Client: This site on a phage head-tail adapter protein from Hyphomicrobiales mixes positively charged arginines with nonpolar side chains and polar loops. How should a binder meet such a surface?

The target sequence: MRAGAKSLHPGRLTKVVTLERAATAPSGDTVWTADGTLRAGIEPVGAGERELAGHVEGTATHRILLNGRAAVTSRDRLVLGDRRFRILAAYDPDETGRWLVCLVEEASR

The starting design, an 88-residue minibinder: GDEELARRVDAEYDEVEDYALRMLDVVLGDEERLRAIRAMFWDVEEAYDRAKRGRASRRERRRLLRRLRRLRRRAERELRELLAAAAQ

The two are predicted to dock like this:
Amino acid sequence: MRAGAKSLHPGRLTKVVTLERAATAPSGDTVWTADGTLRAGIEPVGAGERELAGHVEGTATHRILLNGRAAVTSRDRLVLGDRRFRILAAYDPDETGRWLVCLVEEASR
Amino acid sequence: GDEELARRVDAEYDEVEDYALRMLDVVLGDEERLRAIRAMFWDVEEAYDRAKRGRASRRERRRLLRRLRRLRRRAERELRELLAAAAQ
Repeated sequence: MRAGAKSLHPGRLTKVVTLERAATAPSGDTVWTADGTLRAGIEPVGAGERELAGHVEGTATHRILLNGRAAVTSRDRLVLGDRRFRILAAYDPDETGRWLVCLVEEASR
Repeated sequence: GDEELARRVDAEYDEVEDYALRMLDVVLGDEERLRAIRAMFWDVEEAYDRAKRGRASRRERRRLLRRLRRLRRRAERELRELLAAAAQ
């Protein structure tokens, strides 16, 4: 069975985020470089999702649903306007390869 | 039999879902088109969910398969048109 029907639906991809890659400048500083945009669904995490992310460094604030074709890694971040999301975990929620879920922590302003 | 019908329904649903995701990657800022794409999946989502939970009759599954095939053909056509417009 697919993960809950309400959570995996193309109609939930209502936002456009910028995918940013981490690179190291000659100075050694981390530099973020935009590498395209992705359709995304962004929702606050529930209690169970916070527990899953709690076994990983960081505190999850949101779940971001993406097309499984998105080439997103844990070193990348997702940006919506001035909102920045650090990726804590990424997984295939129904093991079909069509979806990717990122558990993310929104940076403090 | 019933197993093959279920497999065919799953395969068609997967194709429809894949086309929808591909279309959403191409469509930016066109709210009418986005609404139409989302609506395509409202038609079948409840029926598919019931079929996956084993709550659909054989007749209901056959009906769903026909709906999915029509939707897949529409989605394929829509995607082709979107990709052609983007390549202009």

Consultant: Covering nonpolar groups usually pays, while polar groups taken out of water need new partners. Every structure and outcome here is a computed prediction, with no laboratory measurement behind it. The starting design, which has no reliable placement on the target, is our first incumbent, the running best on which each trial builds.

Client: Is L21H with D25N a gain or a loss for binding?

Consultant: A predicted loss. Both edits lie in the binder's first helix, but neither design docks convincingly, so contacts cannot explain it. The incumbent stays.

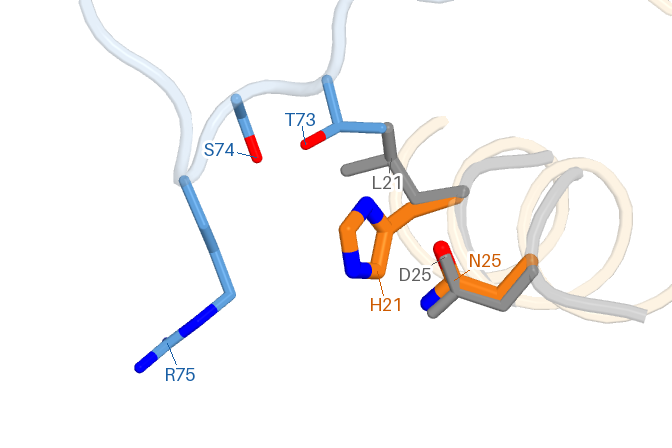
L21H and D25N near target T73, S74 and R75, with the old binder laid onto the new pose, old side chains gray, new ones orange and target residues blue. Each close-up shows one of several predicted models, with close polar atoms joined by dashes; some don't hold up in repeat predictions, and the text doesn't count them.

Client: Does W42K cost us anything in binding?

Consultant: No, it gains predicted binding and becomes the incumbent. The binder now takes a defined position, yet this second-helix lysine has no lasting target contact. Any benefit from replacing the bulky tryptophan may be indirect.

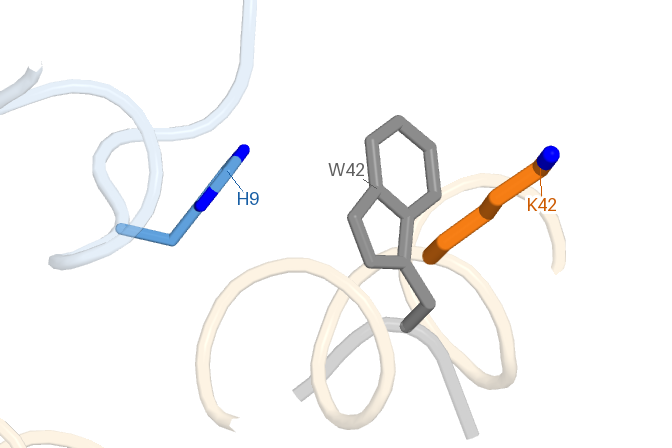
W42K beside target H9.

Client: Any binding benefit from A56S?

Consultant: None, it is a large predicted liability, and we drop it. This loop alanine has no consistent target partner, yet serine leaves the docking uncertain. The contacts do not say why.

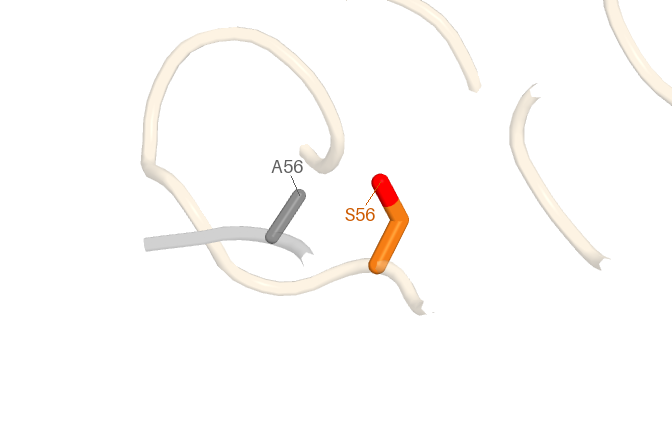
A56S, with no target residue close enough to draw.

Client: Is L34Q with E45R a gain or a loss?

Consultant: A large predicted loss, with no dependable placement. In the incumbent's second helix, L34 rests against target G11, T14 and R39, while E45 hydrogen-bonds to target H9. Making the first polar or reversing the second's charge could be responsible.

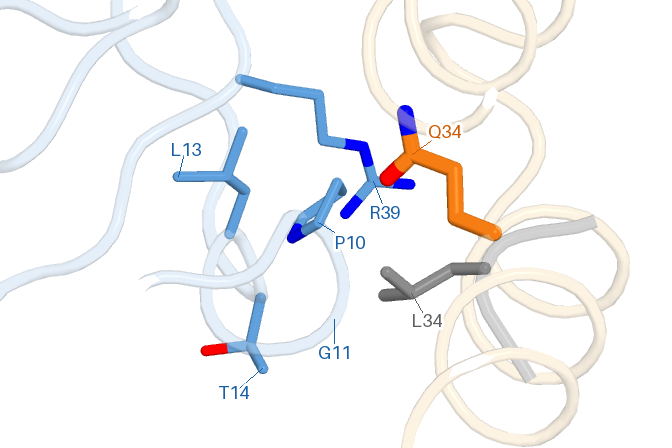
L34Q laid onto the earlier pose, near target G11, T14 and R39.

Client: Does R22D cost us anything?

Consultant: Yes, much predicted binding is lost. R22, in the binder's first helix, lies against target R69 despite their like charges. Aspartate looks complementary, yet the variant has no settled pose, which that contact does not explain. The incumbent stands.

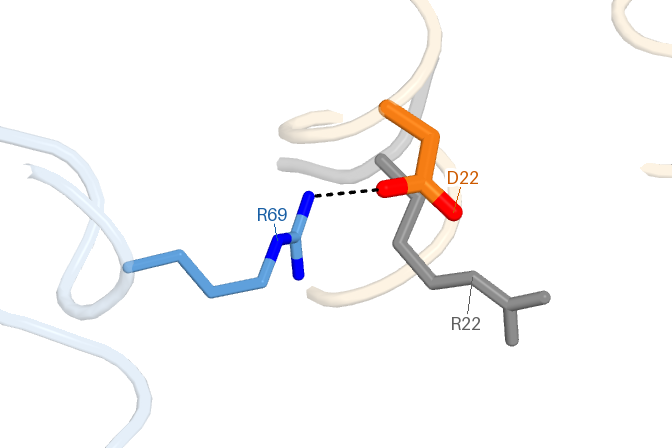
R22D beside target R69.

Client: Any benefit from Y13F?

Consultant: None, it is a predicted liability. The first-helix tyrosine hydrogen-bonds to the backbone of target L8. Phenylalanine lacks the hydroxyl and holds no steady contact, suggesting that the polar tip matters. We keep tyrosine.

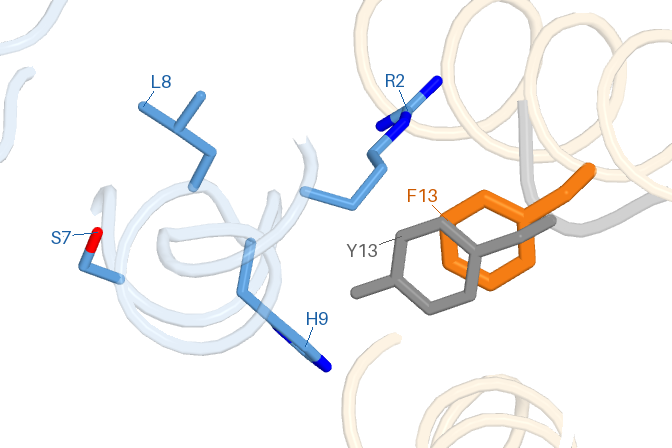
Y13F near target S7, L8 and H9.

Client: Is L21N with L34M a gain or a loss?

Consultant: A modelled loss, so neither stays. Binder L21 nestles against target P10, N67, R98 and W99; asparagine gives up R98 and hydrogen-bonds to target R39. Methionine at 34 only grazes that arginine. The binder shifts, gaining contacts elsewhere but losing others, including its E31 salt bridge to target R39. Neither edit can be blamed alone.

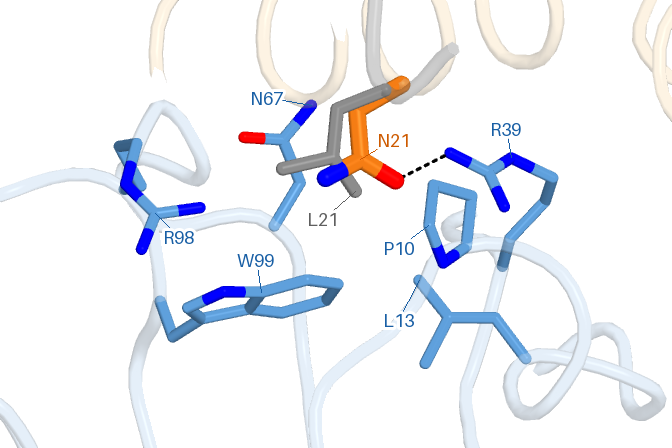
L21N among target P10, R39, N67, R98 and W99.

Client: Does D18Y cost us binding?

Consultant: Yes, heavily in the prediction, and the pose becomes uncertain. This first-helix aspartate forms a salt bridge with target R69 and touches target R98. A bulky neutral ring probably suits those arginines poorly, and we keep the acid.

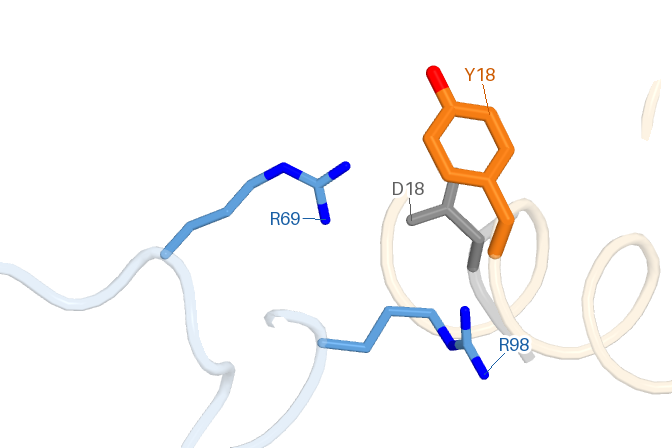
D18Y laid onto the earlier pose, near target R69 and R98.

Client: Any benefit from E31W?

Consultant: None, it is a severe predicted liability. Binder E31, in the second helix, pairs with target R39. Tryptophan cannot replace that salt bridge, which may be why no convincing pose remains.

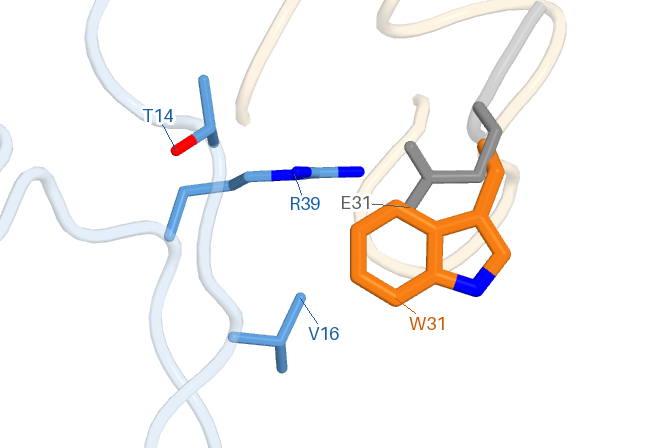
E31W laid onto the earlier pose, near target T14, V16 and R39.

Client: Is D14A with E31K a gain or a loss?

Consultant: A large predicted loss, again without reliable docking. Alanine removes the salt bridge from first-helix D14 to target R98, and lysine puts a positive charge where the binder pairs with target R39. This trial cannot separate the two, and neither is kept.

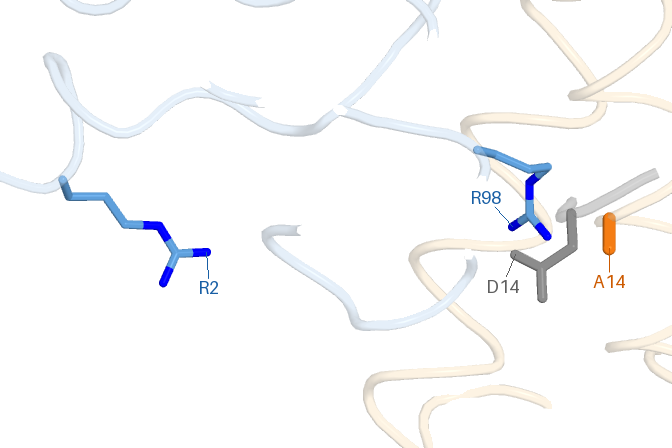
D14A near target R2 and R98.

Client: Does D14Q with L34A cost us anything?

Consultant: No, predicted binding improves greatly, making this the incumbent. Glutamine still lies against target R98, trading the salt bridge for a hydrogen bond involving backbone. Alanine gives up leucine's packing and just brushes target R39. The pose shifts: binder L24 meets target R39, binder L28 meets target V16, and binder R38 moves its hydrogen bond from the backbone of target G11 to that of L13. The smaller side chain may allow this reseating, but the credit belongs to the pair.

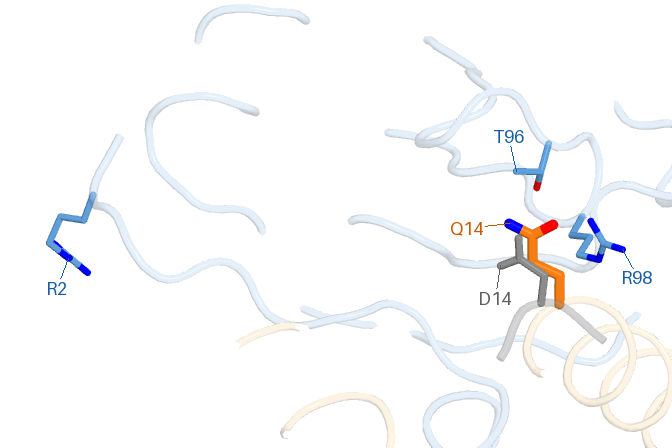
D14Q near target R2, T96 and R98.

Client: Any benefit from L28D with R38Q?

Consultant: None, the pair is a large predicted liability. Binder L28, in a loop, covers target V16, L38 and R39, whereas aspartate hydrogen-bonds to target T37 instead. At second-helix position 38, glutamine still bonds to target backbone and removes a like charge near target R39, but leaves target T14. Lost nonpolar packing is a plausible cause, though it is not isolated.

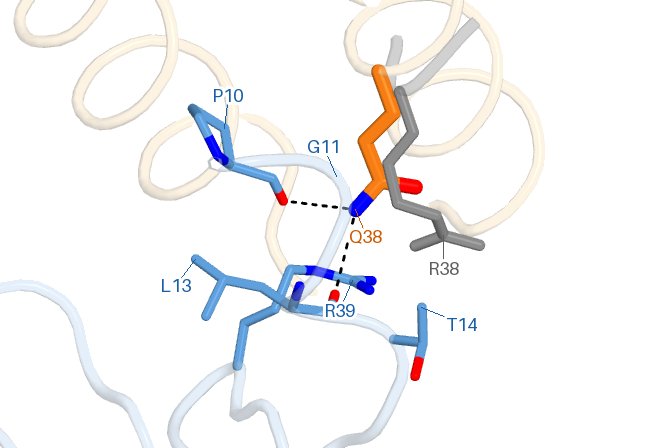
R38Q near target P10, G11, L13, T14 and R39.

Client: Are E17V, R22D and R55E together a gain or a loss?

Consultant: A predicted gain, and all three enter the incumbent. Valine at first-helix position 17 keeps glutamate's packing against target P10 and W99, without the charge or the hydrogen bond to W99. Binder D22 forms a salt bridge with target R69, while binder D18 switches its bridge to target R98. Loop position 55 has no lasting contact either way.

Better charge matching may help, but R22D alone does badly in the earlier design, so any benefit seems to depend on its surroundings.

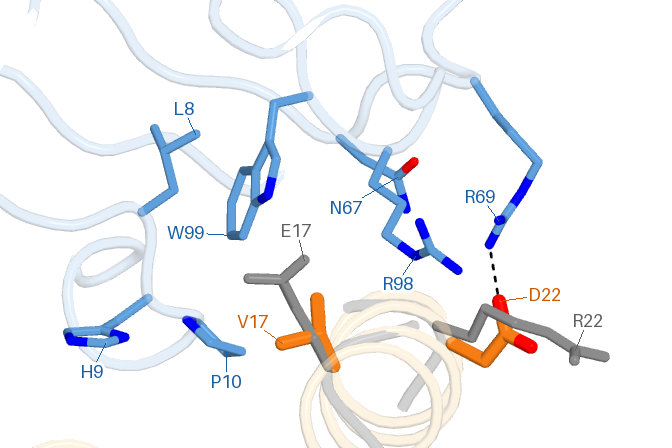
E17V and R22D near target P10, R69, R98 and W99.

Client: Do L21F, L28E and E45R cost us binding?

Consultant: Yes, a great deal by prediction, and no trustworthy pose remains. The edits enlarge the leucine against target N67, R98 and W99, charge the one against target V16, and reverse the charge of a glutamate that touches target H9 and bonds to the backbone of G11. Any of them could hurt, and none is kept.

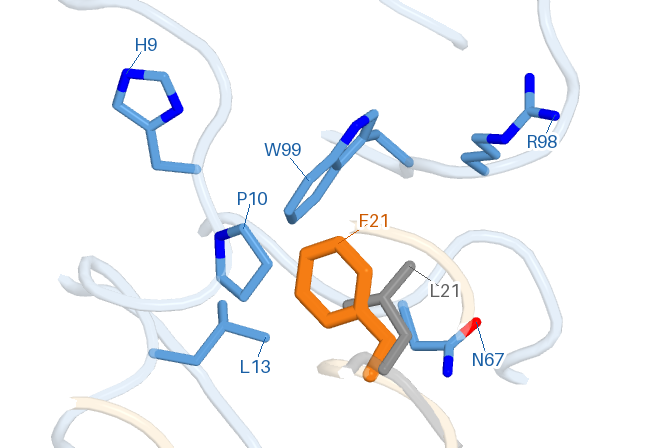
L21F laid onto the earlier pose, near target N67, R98 and W99.

Client: Any benefit from E45Q?

Consultant: None, it is a large predicted liability. Glutamine still touches target H9 but loses the bond to the backbone of target G11. Binder Y13 and D49 also lose their hydrogen bonds to that histidine. Since the size hardly changes, the carboxylate seems to organize this polar patch.

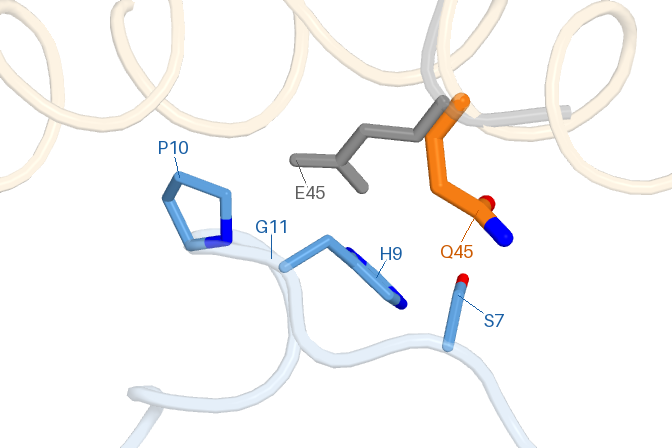
E45Q near target S7, H9, P10 and G11.

Client: Is Y48M a gain or a loss?

Consultant: A computed loss, so tyrosine stays. This second-helix residue only skims target H9, and methionine only skims target S7. The cost may arise elsewhere: among other rearrangements, binder Y13 loses its hydrogen bond to target H9, and binder R38 its bond to target L13.

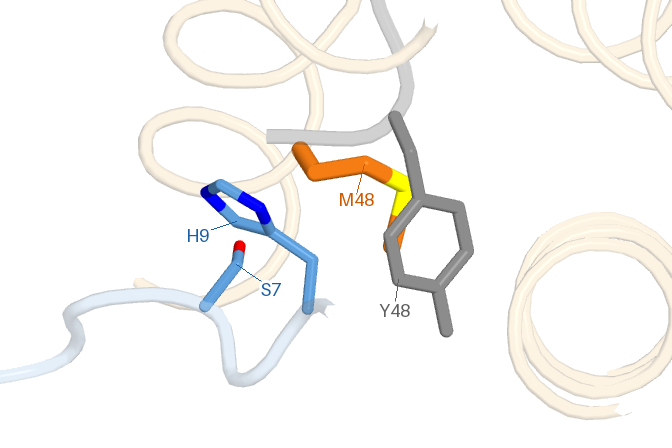
Y48M near target S7 and H9.

Client: Does L21R cost us anything?

Consultant: Yes, predicted binding falls sharply. Arginine keeps leucine's packing partners and adds hydrogen bonds to target N67 and the backbone of target R98. However, it brings positive charge close to target R69 and R98, and that repulsion probably outweighs the new bonds.

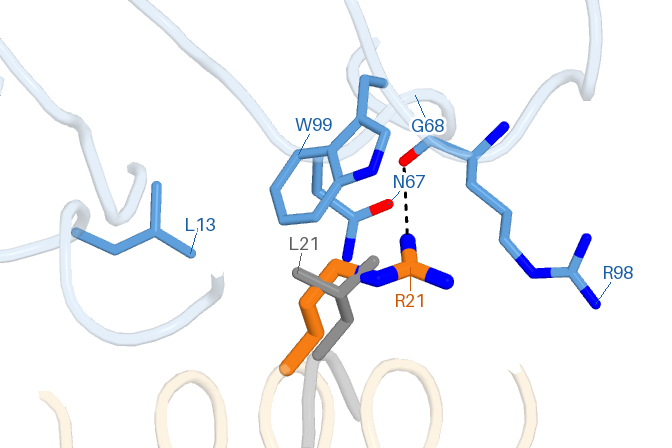
L21R among target N67, R98 and W99.

Client: Any benefit from E31Y with D49T?

Consultant: None, the pair is a major predicted liability and leaves the docking unresolved. Tyrosine removes the acid paired with target R39. Threonine replaces a second-helix aspartate that hydrogen-bonds to target S7 and H9. Either loss could matter.

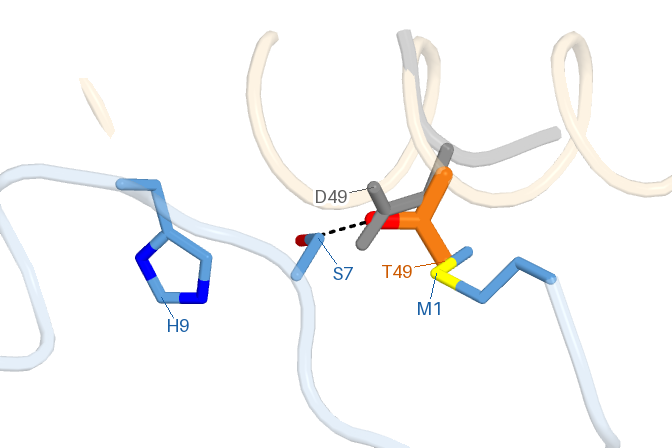
D49T near target M1, S7 and H9.

Client: Is V17I with L21W a gain or a loss?

Consultant: A large predicted loss. Isoleucine keeps valine's partners, and tryptophan reaches further, to target L13, R39 and L66. Yet binder L24 leaves target P10, and binder V27 loses its backbone hydrogen bond with target R39. The added bulk may displace these neighbours, though the edits' shares are unknown.

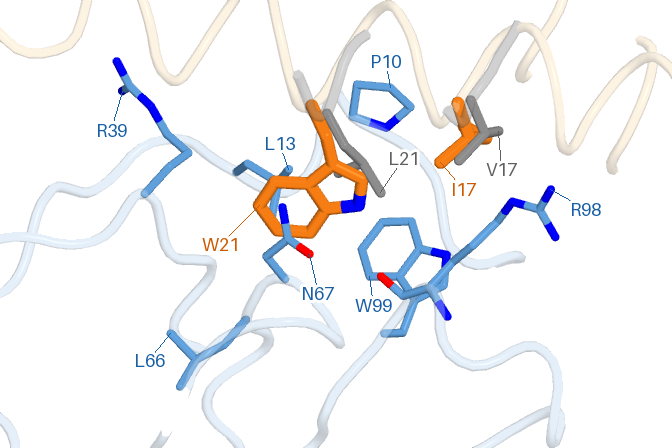
L21W and V17I near target P10, L13, R39, L66 and W99.

Client: Which design comes out best, and what does this target want?

Consultant: The best carries D14Q, E17V, R22D, L34A, W42K and R55E. It is predicted to bind far better than the start, with a confidently modelled interface.

Its sequence: GDEELARRVDAEYQEVVDYALDMLDVVLGDEERARAIRAMFKDVEEAYDRAKRGEASRRERRRLLRRLRRLRRRAERELRELLAAAAQ

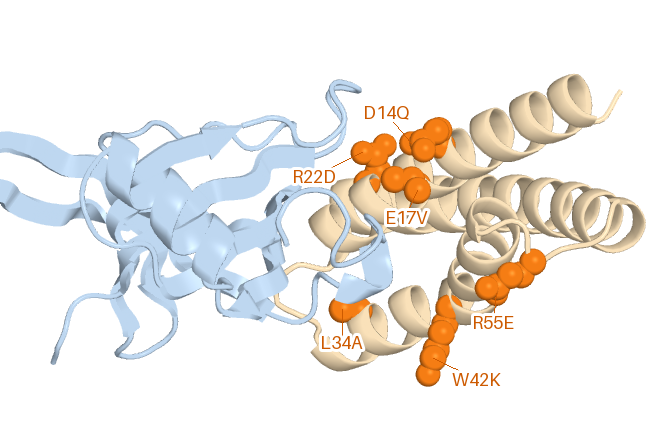
The final complex, with the target pale blue, the binder pale orange and side chains that differ from the start as orange spheres.

Consultant: The predictions favor a compact nonpolar centre. Binder V17, A20, L21 and L24 together cover target P10, L13 and W99, while binder L28 covers target V16. Leucine at 21 outperforms every alternative tried, though only arginine is tested alone.

Around that centre, they favor acids facing the target's arginines: binder D18 with target R98, D22 with target R69, and E31 with target R39. The target loop around H9 suits the hydroxyl of binder Y13 and the carboxylates of E45 and D49, with the clearest evidence at 13 and 45. Neutral Q14 and small A34 are favored in the binder as a pair, so not every salt bridge needs preserving.

The predictions argue against positive charge or extra bulk at binder position 21, acids at 28, and removing the acids at 18, 31 or 45, although some of that evidence comes from combined edits. They also favor keeping binder K42, Y48 and A56, whose value direct contacts do not explain.